The surface this binder covered on its target, a bacterial YbjN domain-containing protein, had two parts. One was a helical stretch where hydrophobic side chains sat among glutamines and charged residues. The other was a set of loops offering prolines, backbone groups and more charges.

The target sequence: MSRGEPAPVRTSAAEIARFFRRYGWSFERLEGDTFRTGFRGKNAAFVALVRVTRHWVVFTVNPLLKAPDAGFGAATLRALAVANQHANLAKLGIDDDGDAFINVELPAEGFAFSHFVAALGALAHFADTLVVPLLQAQIVDDRRL

The starting design, an 82-residue minibinder: MTPEERRRAFEELRALARELRAAHPDIEFGAIHGDDGEPVVAVIVELPDGEAFYVQLTLDQLAELRGMTREEVVEAARARLR

This is the structural model for those sequences.
């Protein structure tokens, strides 16, 4: 009888809280398996959310950029698409409200501390390195109005 | 804030941003929506080593920059990073 591989354990909000403490980052536990944290990069300060769902652990800065009432212009949309080429692990996009976000989504099954470190690290690094070029594109679009 | 009130606030911010850009042509001042949707100005400062930093200023905070030297503007903006 071959030894079966154990099913991967889904992480939980309790495990994410332990990971935050182990990593040494301050956090606030919110409702619904959600955590608020923040980080200061070289270029800006950010608020981030970490949410545990059945299938995913989601690390998000939203908004990364707040949309104008008429939506983002062409220079900003192009810059978001180009920025995805440079972001490792993280992705940028437009949410249902039209705002720009950056997030990392990783499987909840088999989620380990090394994944927590990689996800927060990528989110913090790329939010910080990409925010200025994206704002510059938004300013270009605003001036064309 | 109503859409009309927001539009007028952006017009004020853009006018002041243009004034400050004229006084400090190497500093970027651009009207954007803040994290809560409020009108703010992004102040983007390029540093001598090719890096940059960015802060958001409200209308009142932006108005405090009138009459400052470039160095004073940069210091005031940097202080807002905390």
């Amino acid at each position: 009888m071959s030894r079966g591989e154990p099913a991967p354990v889904r992480t939980s909000a309790a495990e994410i809280a332990r990971f935050f403490r182990r990593y040494g980052w301050s956090f606030e536990r919110l409702e619904g398996d959600t955590f608020r944290t923040g980080f200061r990069g070289k270029n800006a300060a950010f608020v981030a959310l970490v949410r545990v769902t059945r299938h995913w652990v989601v690390f998000t800065v939203n908004p990364l950029l707040k949309a104008p009432d008429a939506g983002f212009g062409a220079a900003t949309l192009r810059a978001l698409a180009v920025a995805n080429q440079h972001a490792n692990l993280a992705k940028l996009g437009i949410d249902d409200d039209g705002d720009a976000f950056i997030n990392v989504e990783l499987p909840a099954e088999g989620f380990a501390f090394s994944h927590f470190v990689a996800a927060l690290g990528a989110l913090a690094h790329f939010a910080d390195t990409l925010v200025v070029p994206l704002l510059q594109a938004q300013i270009v679009d605003d001036r064309r109005l | 804030m109503t859409p009309e009130e927001r539009r007028r606030a952006f017009e004020e911010l853009r006018a002041l941003a243009r004034e400050l850009r004229a006084a400090h042509p190497d500093i970027e001042f651009g009207a954007i929506h803040g994290d809560d949707g409020e009108p703010v100005v992004a102040v983007i400062v390029e540093l001598p080593d090719g890096e940059a930093f960015y802060v958001q200023l409200t209308l009142d905070q932006l108005a405090e920059l009138r009459g400052m030297t470039r160095e004073e503007v940069v210091e005031a903006a940097r202080a807002r990073l905390r």

All structures and effects on binding here were computed, not measured in an experiment. The starting binder met the target mainly through its strands, with salt bridges added by its first helix. At each step, a script made one or more swaps in the incumbent, meaning the best design so far.

Step 1 was L47->E, at a leucine in the binder's second strand that had no lasting contact with the target. In the prediction, the change seemed to do nothing, and the starting design stayed. The glutamate found no partner either, which probably explains why so different a side chain mattered so little.

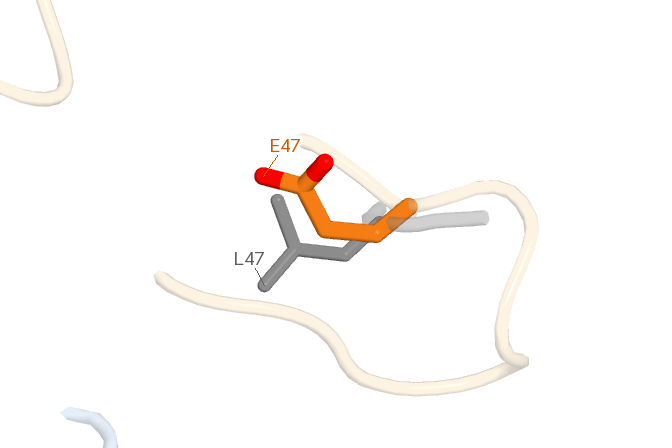
L47->E, with the old side chain gray and the new one orange; target residues, blue in other close-ups, are too distant to appear. Throughout, dashed lines are the polar contacts of just the one model drawn; the text goes by what most predictions agree on, which may be fewer bonds.

Step 2 tried I32->Q in the first strand, where the isoleucine rested against the target's Q138. Computationally, this binder bound less favorably than the incumbent, and it was dropped. It had no reliable placement on the target, so any reason is a guess, but glutamine is more polar than isoleucine and less inclined to form a strand.

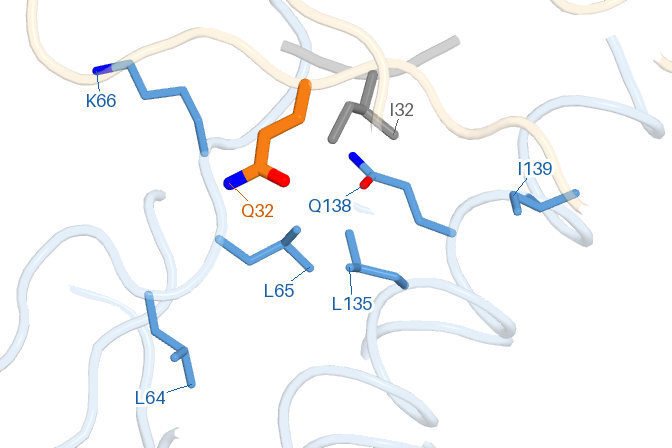
I32->Q among target residues L64, L65, K66, L135, Q138 and I139.

Step 3 made R21->W in the first helix. The arginine lay against the target's R143, putting positive charges close together. The predicted outcome was essentially no change in affinity, so the incumbent held. Removing a like charge might have been expected to help, but the variant's bound position was too uncertain to show why it did not.

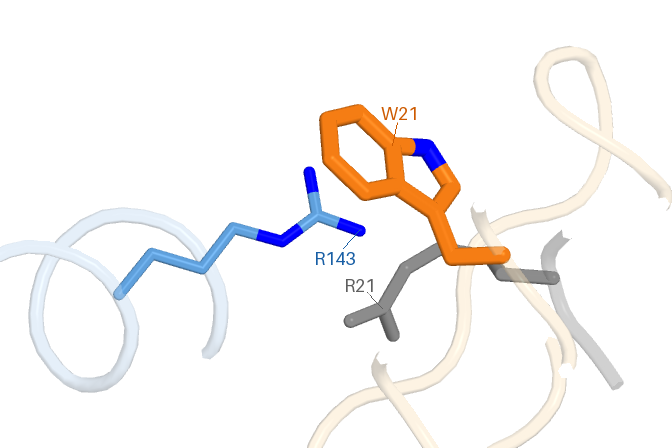
R21->W beside the target's R143.

Step 4 was Y54->P in the third strand. The tyrosine touched the target's A44, V131 and L135, and its backbone hydrogen-bonded to that of the target's N43. The change seemed to help predicted binding, and this design became the incumbent.

Proline, which has no backbone NH, went without that bond and nestled against the target's N43, V132 and L135. Elsewhere, the backbone of binder A31 gained a hydrogen bond to target D142, binder I44 met target L135 and Q136, and binder F53 eased away from N43. The compact ring may have let the strands settle more closely onto the helical stretch.

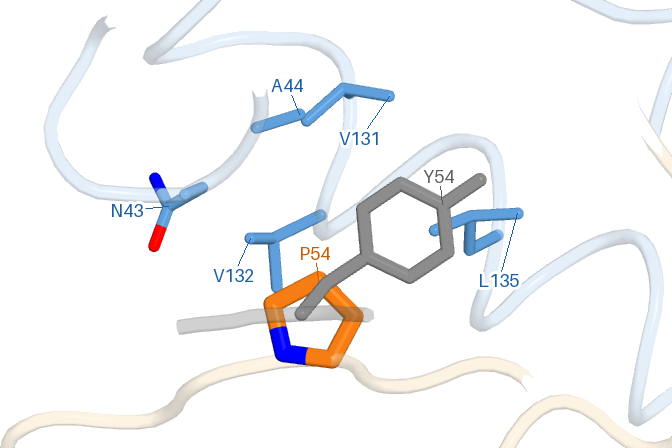
Y54->P with target residues N43, A44, V131, V132 and L135.

Step 5 combined D35->W + L47->E. The aspartate, in a binder loop, only grazed the target's P63 and K66, while the leucine still had no steady partner. Computationally, the binder carrying both bound more favorably than the incumbent and replaced it.

The tryptophan lay against the target's P63 and hydrogen-bonded to the backbone of L64, plausibly because indole offers both a broad face and an NH donor. Binder E47 made no steady contact and had been neutral alone, so the tryptophan probably supplied the gain.

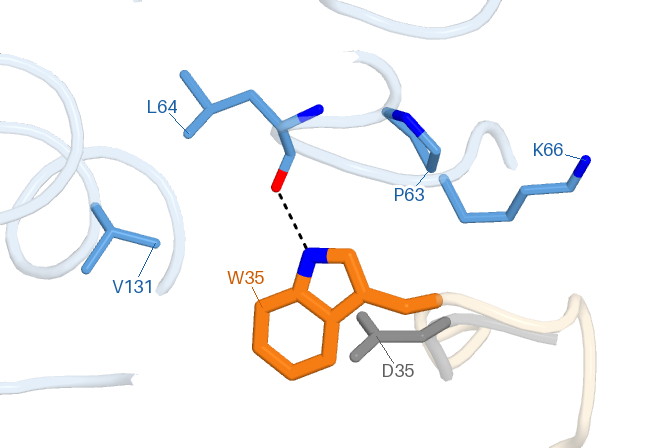
D35->W with target residues P63, L64, K66 and V131.

Step 6 tried F53->W, at a third-strand phenylalanine that now just brushed the target's N43. The predicted outcome was a large loss of affinity, and the phenylalanine stayed. No trustworthy complex emerged to explain this, though the larger ring may not have fitted beside the target's loop.

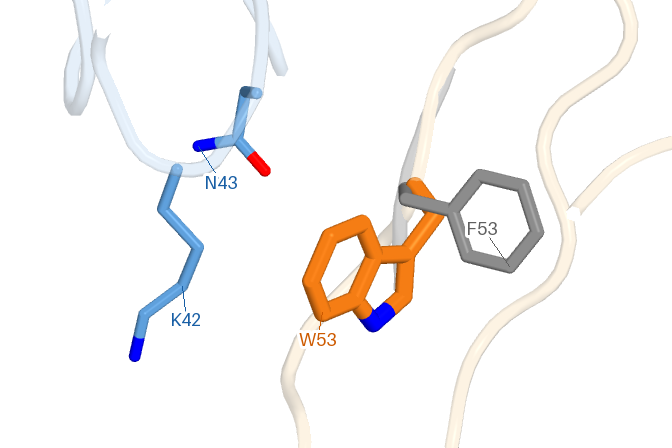
F53->W near the target's K42 and N43.

Step 7 was E28->D in the first strand, where the glutamate by then hydrogen-bonded to the target's Q136. The change seemed to hurt modelled binding and was discarded. The aspartate leaned on the target's I139 instead, while binder R14 picked up target L145 and binder W35 lost its packing against target P63. The shorter side chain probably could not reach Q136.

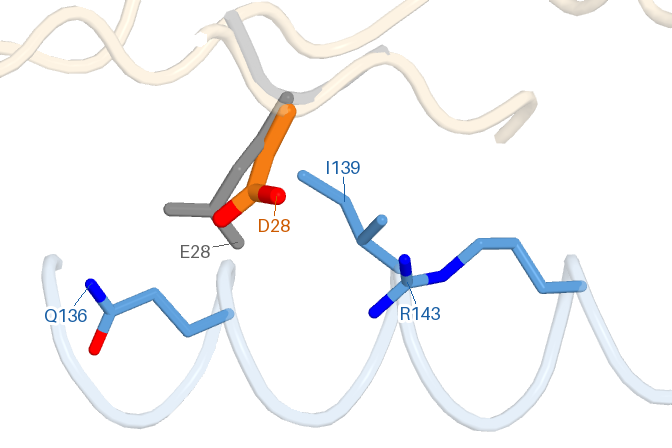
E28->D with target residues Q136, I139 and R143.

Step 8 paired R6->S + R82->A. Binder R6, in the first helix, formed a salt bridge with the target's D69, and R82, at the chain's end, hardly reached the target's R40. Computationally, this binder bound far less favorably than the incumbent, which remained. The variant could not be placed with confidence. The missing salt bridge is the natural suspect, but neither swap was tested alone.

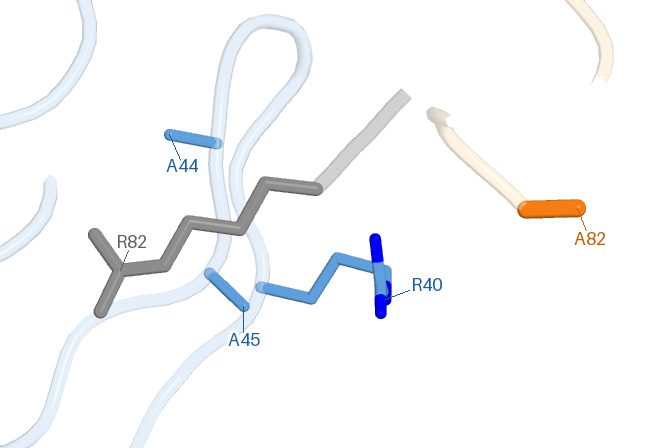
R82->A, laid onto the earlier design's pose, with target residues R40, A44 and A45.

Step 9 made H33->F + W35->S. The first-strand histidine sat against the target's K66 and P68, and the tryptophan held P63 and the L64 backbone. For this pair, the prediction was a large loss of affinity, and neither swap was kept. The bound arrangement was unclear. Serine lacks tryptophan's surface and phenylalanine lacks histidine's polar atoms, so either could have loosened the hold on this target loop.

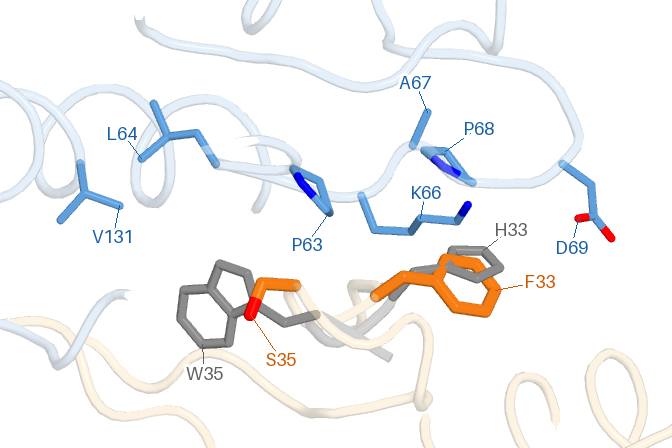
H33->F + W35->S with target residues including P63, L64, K66 and P68.

Step 10 was P54->Y, returning tyrosine to the spot where proline touched the target's N43, V132 and L135. The change seemed to hurt predicted binding badly, so proline stayed. There was no dependable complex to inspect, but the result agreed with step 4.

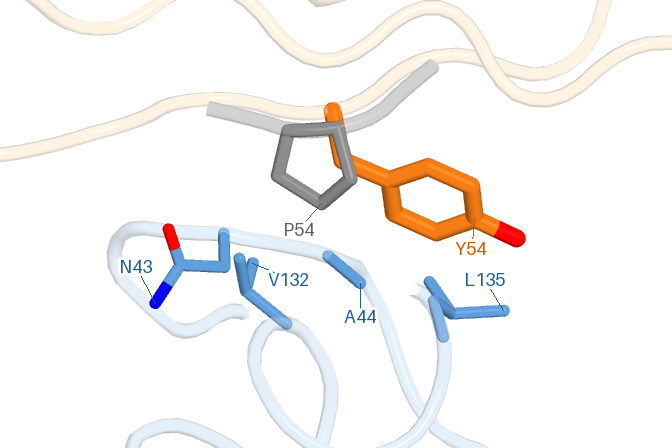
P54->Y with target residues N43, A44, V132 and L135.

Step 11 tried P54->N + R82->L, replacing the same proline along with the terminal arginine that skimmed the target's R40. Computationally, this binder bound much less favorably than the incumbent and was set aside. Its position on the target was unresolved. A polar asparagine may suit the target's V132 and L135 poorly, although the leucine could share the blame.

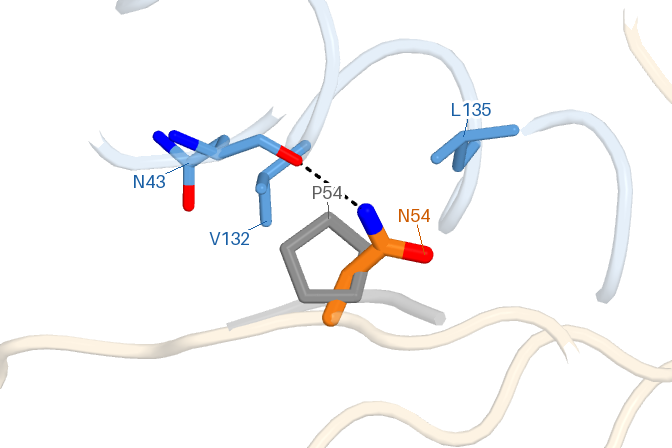
P54->N with target residues N43, V132 and L135.

Step 12 combined F29->W + P54->A. The first-strand phenylalanine made only glancing contact with the target's I139 and R143, and the proline still sat against N43, V132 and L135. The predicted outcome was a steep loss of affinity, leaving the incumbent in place.

The tryptophan stayed as marginal as the phenylalanine had been. Alanine restored the backbone hydrogen bond to target N43 but lacked proline's packing, and binder A42 lost its contact with target I139. Both tyrosine and alanine could make that bond, so proline's fit appeared to be worth more, though the swap at 29 clouds the comparison.

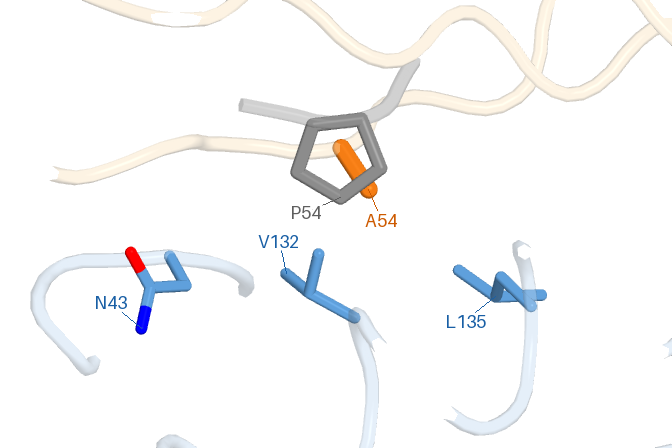
P54->A beside the target's N43, V132 and L135.

Step 13 was H33->R, at the histidine lying against the target's K66 and P68. The change seemed to help computed binding and was carried forward. Arginine kept those contacts, hydrogen-bonded to the backbone of target A67 and formed a salt bridge with target D69. Its long stem could pack while its charged tip reached new partners, apparently outweighing the nearby positive charge of K66.

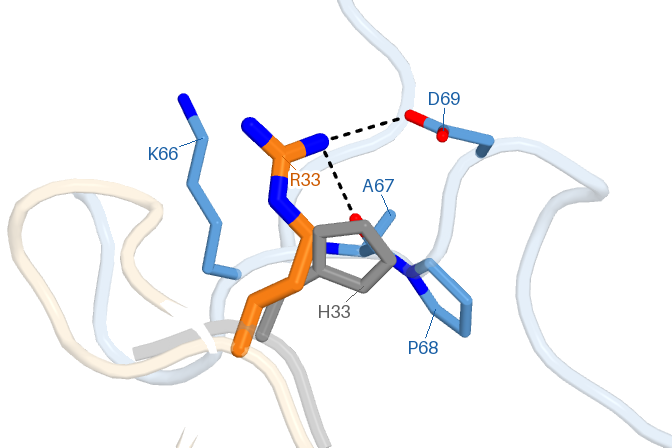
H33->R with target residues K66, A67, P68 and D69.

Step 14 made W35->F + E51->Q. The tryptophan now touched the target's A44 as well as P63 and the L64 backbone, and the third-strand glutamate had a salt bridge to the target's K42. Computationally, this binder bound less favorably than the incumbent and was rejected.

Phenylalanine, with no side-chain donor, only skimmed P63 and L64, while glutamine held K42 through a hydrogen bond without the charge pairing. Both swaps were conservative, yet either could account for the loss.

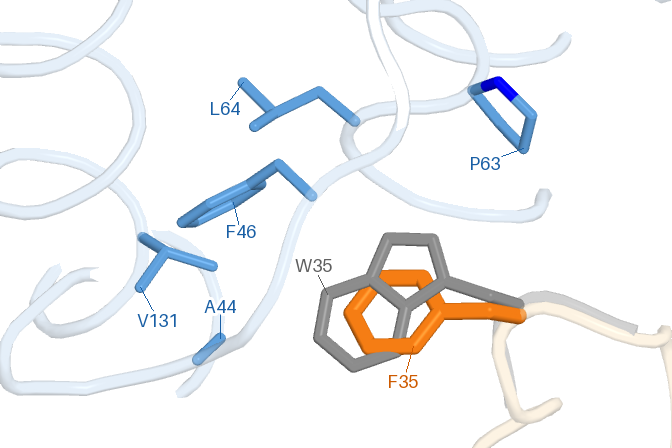
W35->F with target residues A44, F46, P63, L64 and V131.

Step 15 paired I44->V + E46->T in the second strand. The isoleucine touched the target's L135, Q136 and I139, and the glutamate had no stable contact. The predicted outcome was a gain of affinity, and both swaps joined the incumbent.

Valine kept Q136 and I139 but gave up L135, and threonine just reached Q136. Binder E28 gained packing against Q136, while binder W35 let go of target A44. Smaller, strand-favoring side chains may have fitted better here, but the contacts gave no clear explanation and did not single out either swap.

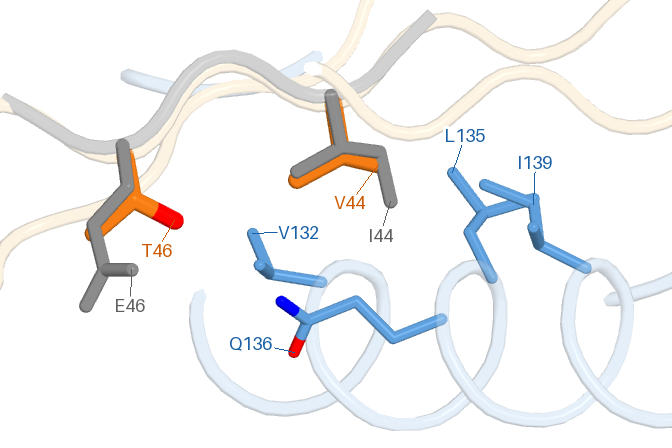
I44->V + E46->T with target residues V132, L135, Q136 and I139.

Step 16 was D60->E, at an aspartate in the second helix with no persistent target contact. The change seemed to do nothing for predicted binding and was not adopted. Glutamate carried the same charge and also stayed out of the interface, the likely reason for the tie.

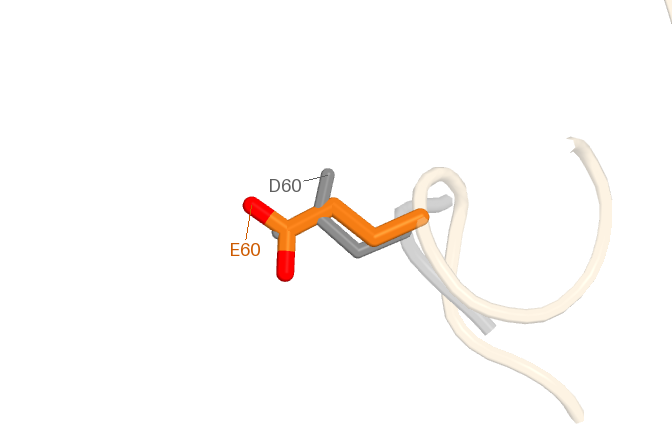
D60->E, with no target residue near enough to draw.

Step 17 tried G30->K, where a first-strand glycine lightly touched the target's I139 and D142. Computationally, this binder bound far less favorably than the incumbent, so glycine remained. No convincing complex was found. Lysine might look like a partner for D142, but there may have been no room for it between strand and helix.

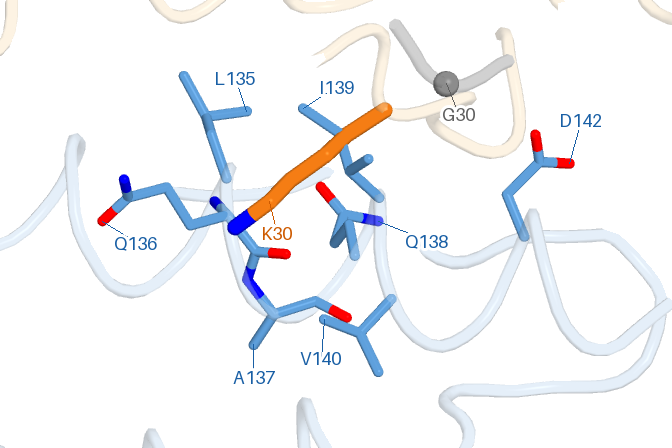
G30->K, laid onto the earlier design's pose, with target residues including L135, Q138, I139 and D142.

Step 18 was Q56->D, at a third-strand glutamine on the fringe of the target's L135. The predicted outcome was a large loss of affinity, and the incumbent stood. Without a reliable structure the cause stayed open, but aspartate is a poor strand former and would bring a charge near a hydrophobic side chain.

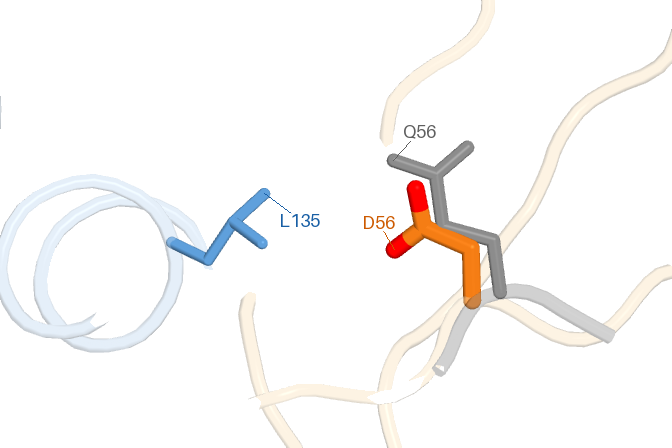
Q56->D, laid onto the earlier design's pose, beside the target's L135.

The best design overall was the one from step 15, carrying H33->R + D35->W + I44->V + E46->T + L47->E + Y54->P. It was predicted to bind far better than the starting design, with a confidently modelled interface.

Its sequence: MTPEERRRAFEELRALARELRAAHPDIEFGAIRGWDGEPVVAVVVTEPDGEAFPVQLTLDQLAELRGMTREEVVEAARARLR

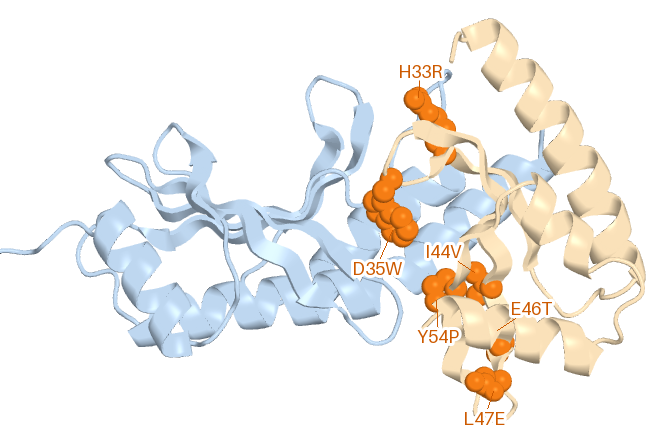
The whole final complex, with the target pale blue, the binder pale orange and side chains that differ from the start as orange spheres.

Against the target's helical stretch, the predictions favored compact binder side chains: proline at 54 between the target's V132, L135 and loop residue N43, alanine at 42 on I139, and valine at 44 on Q136 and I139, introduced together with threonine at 46. They also favored keeping isoleucine at 32 against Q138 and a glutamate at 28 long enough to reach Q136. The target's D142 was held by binder R14 and the backbone of A31.

Against the target's loops, they favored long side chains that both pack and hydrogen-bond: tryptophan at 35 for P63 and the L64 backbone, and arginine at 33 for the stretch from K66 to D69. The salt bridges from binder R6 to target D69 and from binder E51 to target K42 looked worth keeping, although each was removed only alongside another swap.

Swaps at binder positions 21, 47 and 60 made little predicted difference. The changes to avoid, by these predictions, were replacing the proline at 54, putting larger residues at 30 or 53, shortening 28, making 32 polar, placing aspartate at 56 and, probably, shrinking 35.